The target is a bacterial secondary thiamine-phosphate synthase enzyme: MDVIEVSSQRRRQLVDVTTFIQEAVAASGVTDGICHVAVPHTTAAVLLNENADPAVGEDILNALTAVLPTISWRHSEGNSDAHFLSTLVGHSVAVPISTSELSLGRWQAVYLLELDGPRRREIWVTCLRA

The starting binder is a 117-residue nanobody: QVQLVESGGGLVQPGGSLRLSCAASRSLDNVYIAGWYRQAPGKERESVASHFSSRPPAYADSVKGRFTISRDNAKNTVYLQMNSLKPEDTAVYYCTTREYGERPPSWGQGTQVTVSS

Co-folded model of the target and the binder:
């Protein structure tokens, strides 16, 4: 298992981590297999989405804010929205490895979704040989 | 795509040394992975060494302590210093680079290394 550290700069942010994951895949020596990417946090998530049009990322963040329920949160730290959104999005993805590279669609990137930043976050990368 | 041209291969005795060079057609400033692969006849291509922008270099177990990857951005060149060469290091060695963005990696044409007494 490989550990990557990234920093977020805003409360909610999509951070493109694709190049860090590609470096981890290259360092693993796995030619063909599966790359598992996980975030070990309760207020962040990981996802695959488009990195070509920056409006897509903006729309995703705005939509995530808009789905928040108007309820009385009980968590005393005041970050229940981050916990809720992290639960909805999820904490891991699996991406195929082929020819020693992540197999991503033309428009896909791997994103850390920061939901309670700015923070230093870990990304756990495990490459499994097929 | 950037053009990569390898040089420095040849015939060497066991225990000898070679330095491979990989000249790139443009600046390495946009390259975040530079690497060397090798392929022996009848075998799969394998990673030998990789140089990264955001982590230490990685080496195949079979070459650790004997091979060193480096790069010289002023000369747009990636190097592989190969020491204590063994017959099992005999292969065609390929240079590769990956630039930021969604482009596939670039590959050189390869240079033959033969370790034989």

The site centres on a target helix that presents T19, Q22, E23, A24, A26 and A27, with D2 on a nearby strand and E101 in a loop. The nanobody covers the helix with Y32 and I33 from CDR1, F52 through R55 and A58 from CDR2, and Y100 from CDR3. Its R55 and R98 form salt bridges with target D2 and E101, respectively. Numbering runs sequentially along each chain, without an antibody scheme.

All structures and outcomes here are computed predictions, not measurements. Every swap is in the binder, and each mutant is built on and compared with the best design so far, which I call the template.

R103K is predicted to bind about as well as the template. Neither arginine nor lysine makes a lasting target contact from this CDR3 position, so the swap has little to disturb. The starting design stays as the template.

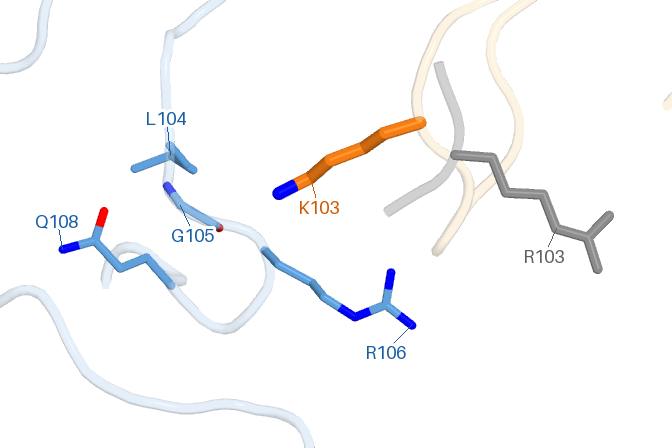
R103K near target L104, G105, R106 and Q108, with the old side chain in gray, the new one in orange and target residues in blue. These views use one predicted model apiece and draw its polar contacts as dashes; the text goes by what most predictions agree on, which may be fewer bonds.

The Y32W form is expected to grip the target far less tightly. Binder Y32 lies against T19, Q22 and E23 on the target helix, and with tryptophan there the nanobody cannot be placed reliably. Being aromatic is apparently not enough, and the larger ring may not fit.

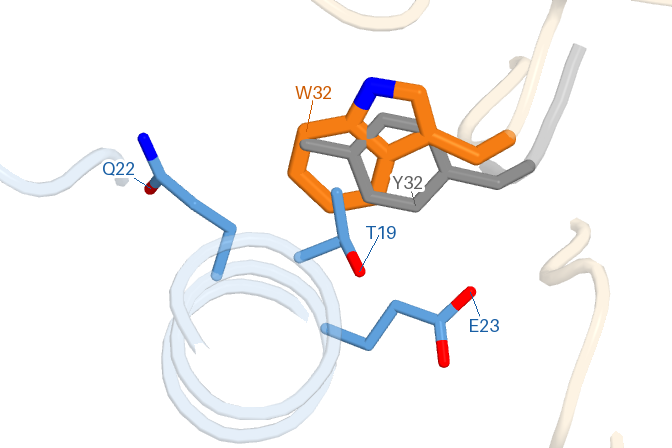
Y32W beside target T19, Q22 and E23.

Between the template and Y32T, the better predicted binder is the template, by a wide margin. Threonine keeps a hydroxyl but is probably too short to cover the same stretch of helix, and the binding mode again becomes uncertain. With both a larger and a smaller residue losing, tyrosine's shape looks important.

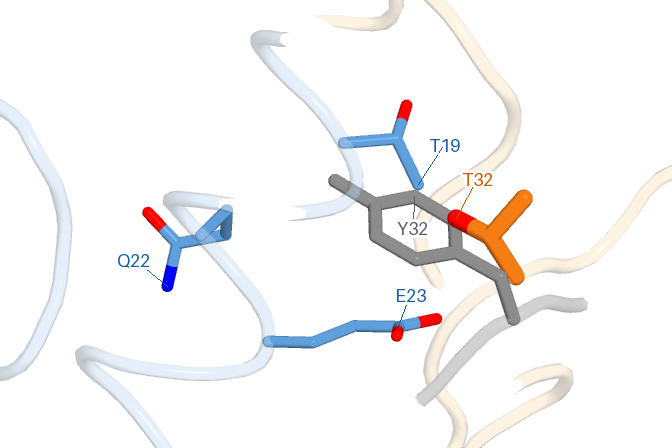
Y32T beside target T19, Q22 and E23.

For Y32D/F52I, computed binding is far worse than the template's. This removes both the CDR1 tyrosine and the CDR2 phenylalanine that rests on target E23, A26 and A27, and no convincing complex emerges. An aspartate near target E23 could add charge repulsion, but the two swaps cannot be separated here.

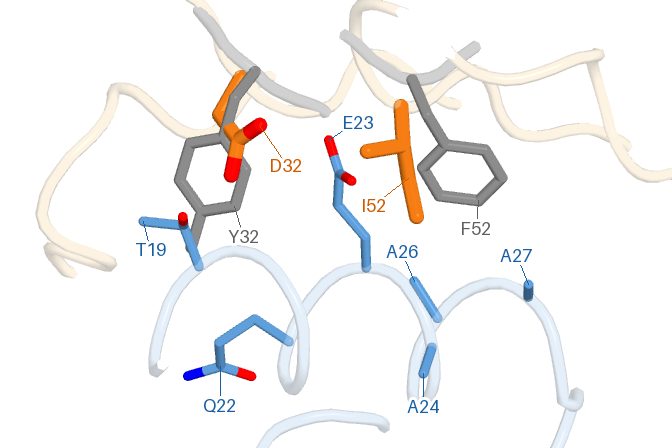
Y32D/F52I laid onto the template's pose, with target T19, Q22, E23, A24, A26 and A27.

F52L is modelled as holding the target much more weakly. The small side chains of target A26 and A27 offer a surface that a flat ring can cover, along with the aliphatic part of E23. Leucine is hydrophobic too, but presumably covers it less well. The mutant's placement is too doubtful to confirm that.

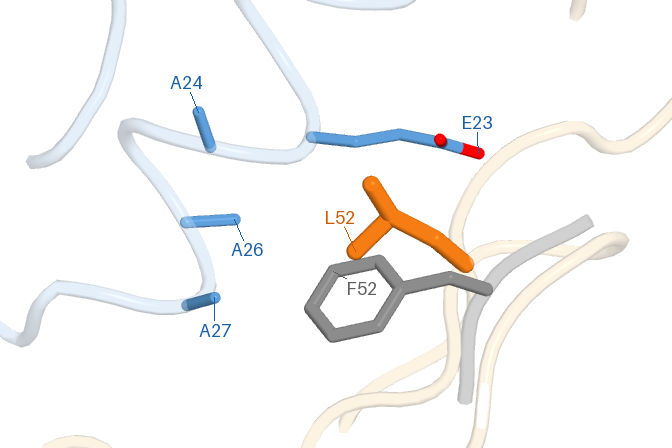
F52L laid onto the template's pose, with target E23, A24, A26 and A27.

Given I33L or the template, the prediction strongly prefers the template. Binder I33 in CDR1 nestles against target Q22, E23 and A26. Leucine only moves a branch one carbon outward, yet the mutant has no dependable docked position, which suggests a snug fit around the beta-branched side chain.

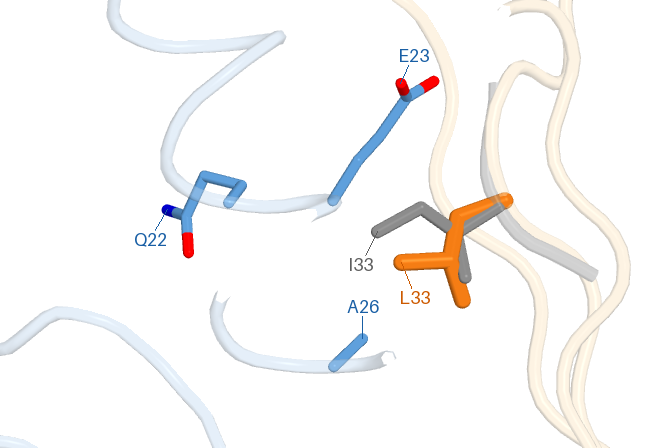
I33L beside target Q22, E23 and A26.

S54V/R98W is predicted to bind better and becomes the template. In CDR2, valine gives up serine's contact with target F20 and its hydrogen bonds to E23, and neighbouring binder S53 loses its backbone bond to E23 too. In CDR3, tryptophan trades the salt bridge with target E101 for packing against Q22 and S100.

Elsewhere, framework Y37 now meets target S100, while binder R103 lies against target L104 and hydrogen bonds to the backbone of Q108. The wider contact with the target's loops plausibly outweighs the lost polar bonds, though neither swap can be credited alone.

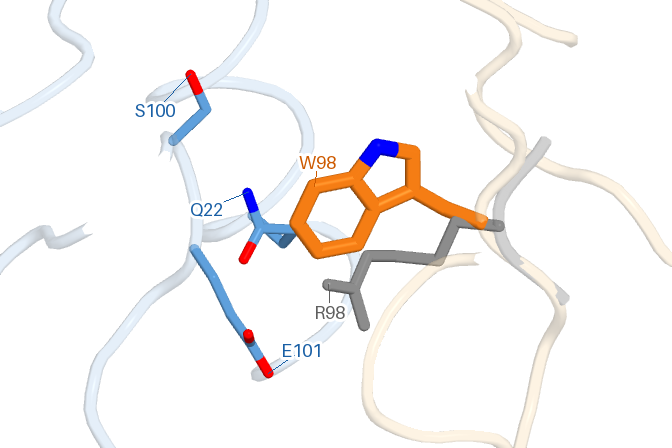
R98W with target Q22, S100 and E101.

The Y32F/R55L form has a far weaker predicted grip. It drops the hydroxyl from binder Y32 and removes the CDR2 arginine that pairs with target D2 and touches A27. Either loss could matter, and without a trustworthy model of the complex there is no telling which.

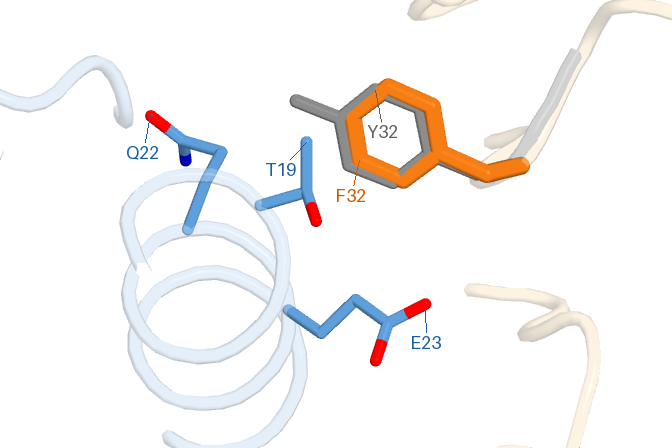
Y32F laid onto the template's pose, with target T19, Q22 and E23.

Of the template and F52L/R103S, the template is expected to bind far better. Serine is too short to reproduce binder R103's reach to target L104 and Q108, and the mutant finds no clear binding mode. F52L was already very costly alone, so this says little about serine's share.

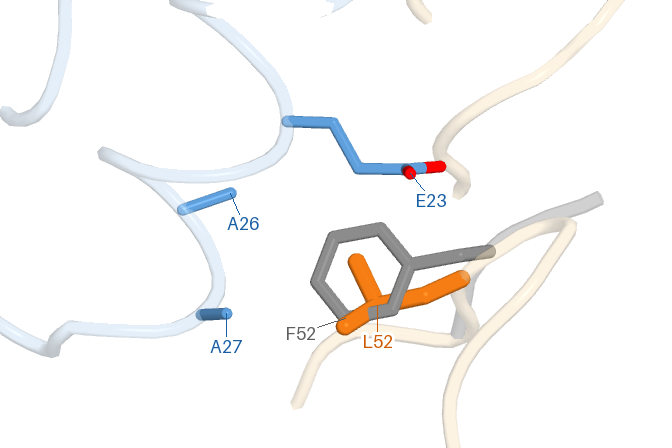
F52L beside target E23, A26 and A27.

R103K, made on the current template, comes out worse in predicted binding. Arginine now rests on target L104 and bonds to the Q108 backbone, whereas lysine only grazes that region. The flat guanidinium group, with its several donors, probably suits backbone carbonyls better than a single amine does. A swap that was neutral when this residue had no steady contacts has a cost now that it is engaged.

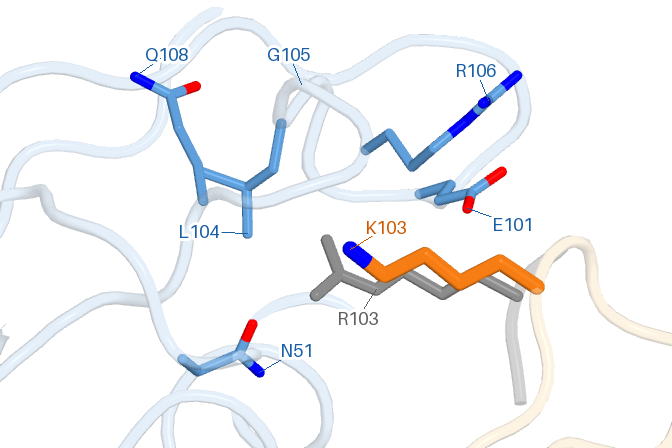
R103K among target N51, E101, L104, G105, R106 and Q108.

The S50N form is predicted to grip more tightly and is carried forward. Serine at this CDR2 position only brushes target A26, while the longer asparagine reaches its backbone with a hydrogen bond. Binder R103 also gains a bond to the backbone of target R106, so the benefit may be partly indirect.

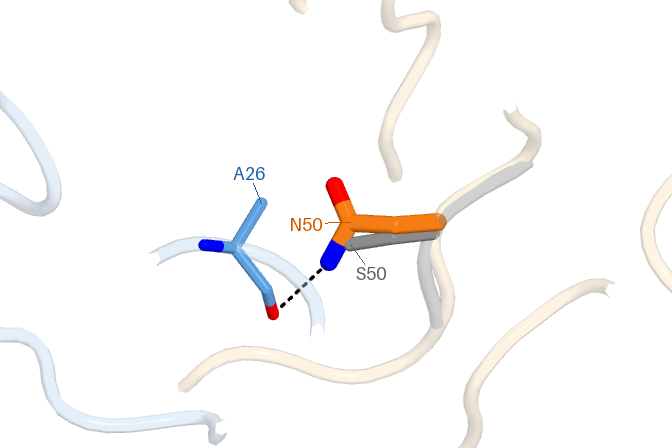
S50N beside target A26.

Between S53A and the template, neither is the better predicted binder. Serine and alanine both just skim target E23, so this CDR2 hydroxyl seems dispensable. A like-charge approach between binder E44 and target D32 disappears without evident benefit, and the template keeps S53.

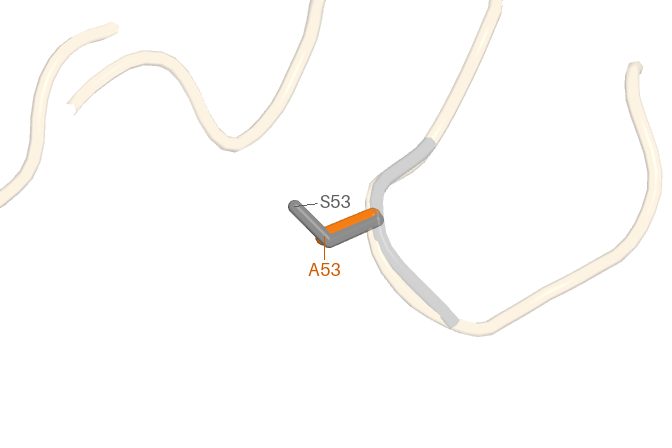
S53A, with no target residue close enough to be drawn.

P105G improves computed binding and joins the template. Proline in CDR3 leans on target E101, whereas glycine hydrogen bonds to it through the backbone, plausibly helped by the amide NH and flexibility that proline lacks. Binder W98 and P104 also close in on E101, with W98 adding a hydrogen bond. Binder E44 again moves clear of target D32, although S53A suggests that this counts for little.

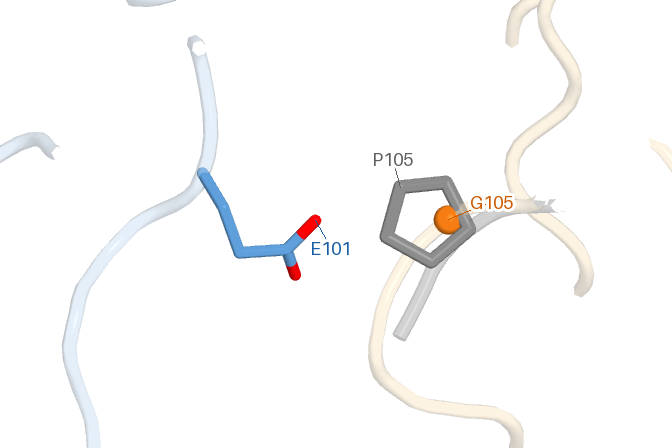
P105G beside target E101.

The Y32N/A58N form is expected to hold on far less tightly. It removes the ring lying across target T19, Q22 and E23, and puts a larger polar group where binder A58 meets target A27. The resulting complex is unreliable. Earlier results at position 32 make the lost tyrosine a sufficient explanation, leaving A58N's own effect unknown.

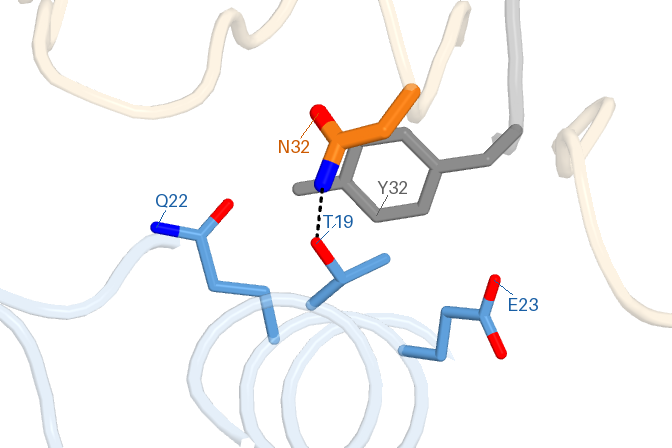
Y32N beside target T19, Q22 and E23.

Of P104R and the template, the template is the better predicted binder. The new CDR3 arginine keeps contact with target E101 and even forms a salt bridge to it, but binder R103 comes away from target L104. Proline's rigidity may help position its neighbour, and the added charge pair apparently does not compensate.

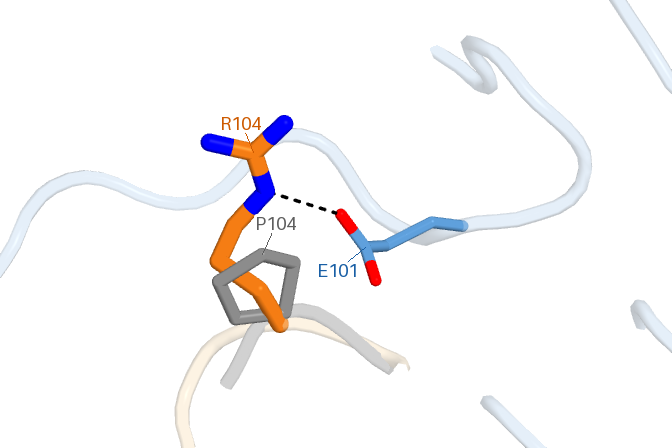
P104R beside target E101.

N50S/F52G is computed to bind far worse than the template. Binder N50 makes only slight contact with target A26 by this stage, while F52 still covers E23, A26 and A27. Stripping away that ring is the likelier main cause, but the mutant also undoes an earlier gain and cannot be positioned with confidence.

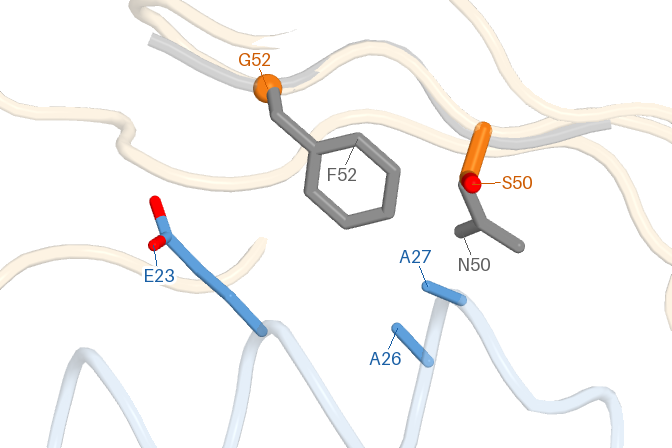
N50S/F52G laid onto the template's pose, with target E23, A26 and A27.

The Y100S form has a much looser predicted grip. Tyrosine in CDR3 sits against target T19, which serine hardly reaches, and binder P104 also loses its contact with target E101. The ring may therefore both cover this end of the helix and help hold CDR3 in shape.

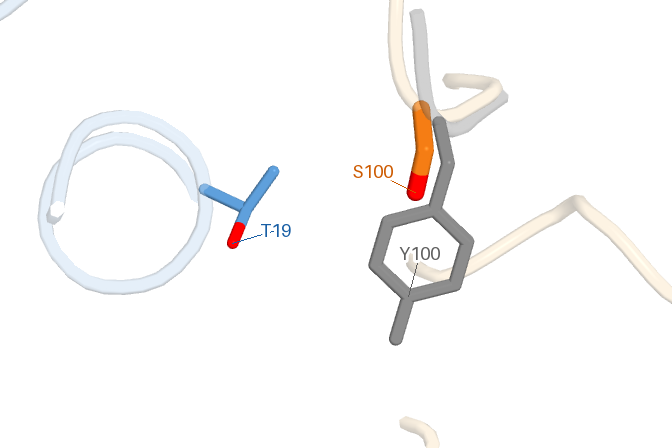
Y100S beside target T19.

Set against N50Y/R103Y, the template is by far the better predicted binder. Its R103 lies on target L104 and bonds to the backbone of target G105, R106 and Q108, a network tyrosine is unlikely to reproduce. A ring at binder position 50 could also crowd target A26. Both explanations are tentative, since the mutant yields no settled complex.

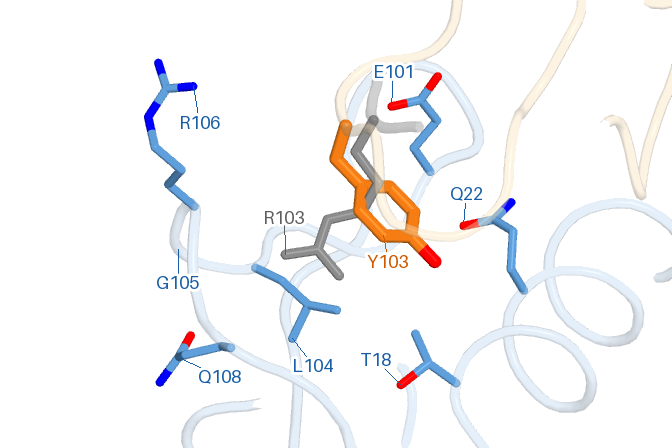
R103Y among target T18, Q22, E101, L104, G105, R106 and Q108.

The best design overall is S50N/S54V/R98W/P105G, which has a confidently modelled interface and is predicted to bind far better than the start: QVQLVESGGGLVQPGGSLRLSCAASRSLDNVYIAGWYRQAPGKERESVANHFSVRPPAYADSVKGRFTISRDNAKNTVYLQMNSLKPEDTAVYYCTTWEYGERPGSWGQGTQVTVSS

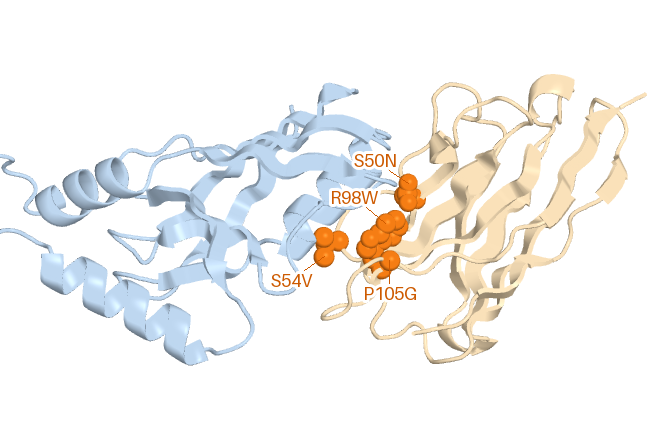
The whole final complex, with the target in pale blue, the binder in pale orange and the side chains that differ from the start as orange spheres.

For this target, the predictions favor closely fitted cover over the helix from T19 to A27. On the binder, that means tyrosines at 32 and 100, isoleucine at 33 and phenylalanine at 52. Every single swap tried at these positions is very costly, even the conservative I33L and F52L. Nearby, asparagine is preferred to serine at 50, and 53 accepts serine or alanine. Binder R55, paired with target D2, and the small A58 are sensible to keep, though neither is tested alone.

The predictions also favor extending CDR3 over the target stretch from S100 to Q108. The preferred binder has tryptophan at 98 (introduced together with valine at 54), arginine at 103 to bond to the target backbone, proline at 104, and glycine at 105 to bring its own backbone to target E101. Avoid reshaping the residues that cover the helix, treating lysine as equivalent to an engaged arginine, or buying a salt bridge to E101 at the expense of neighbouring packing.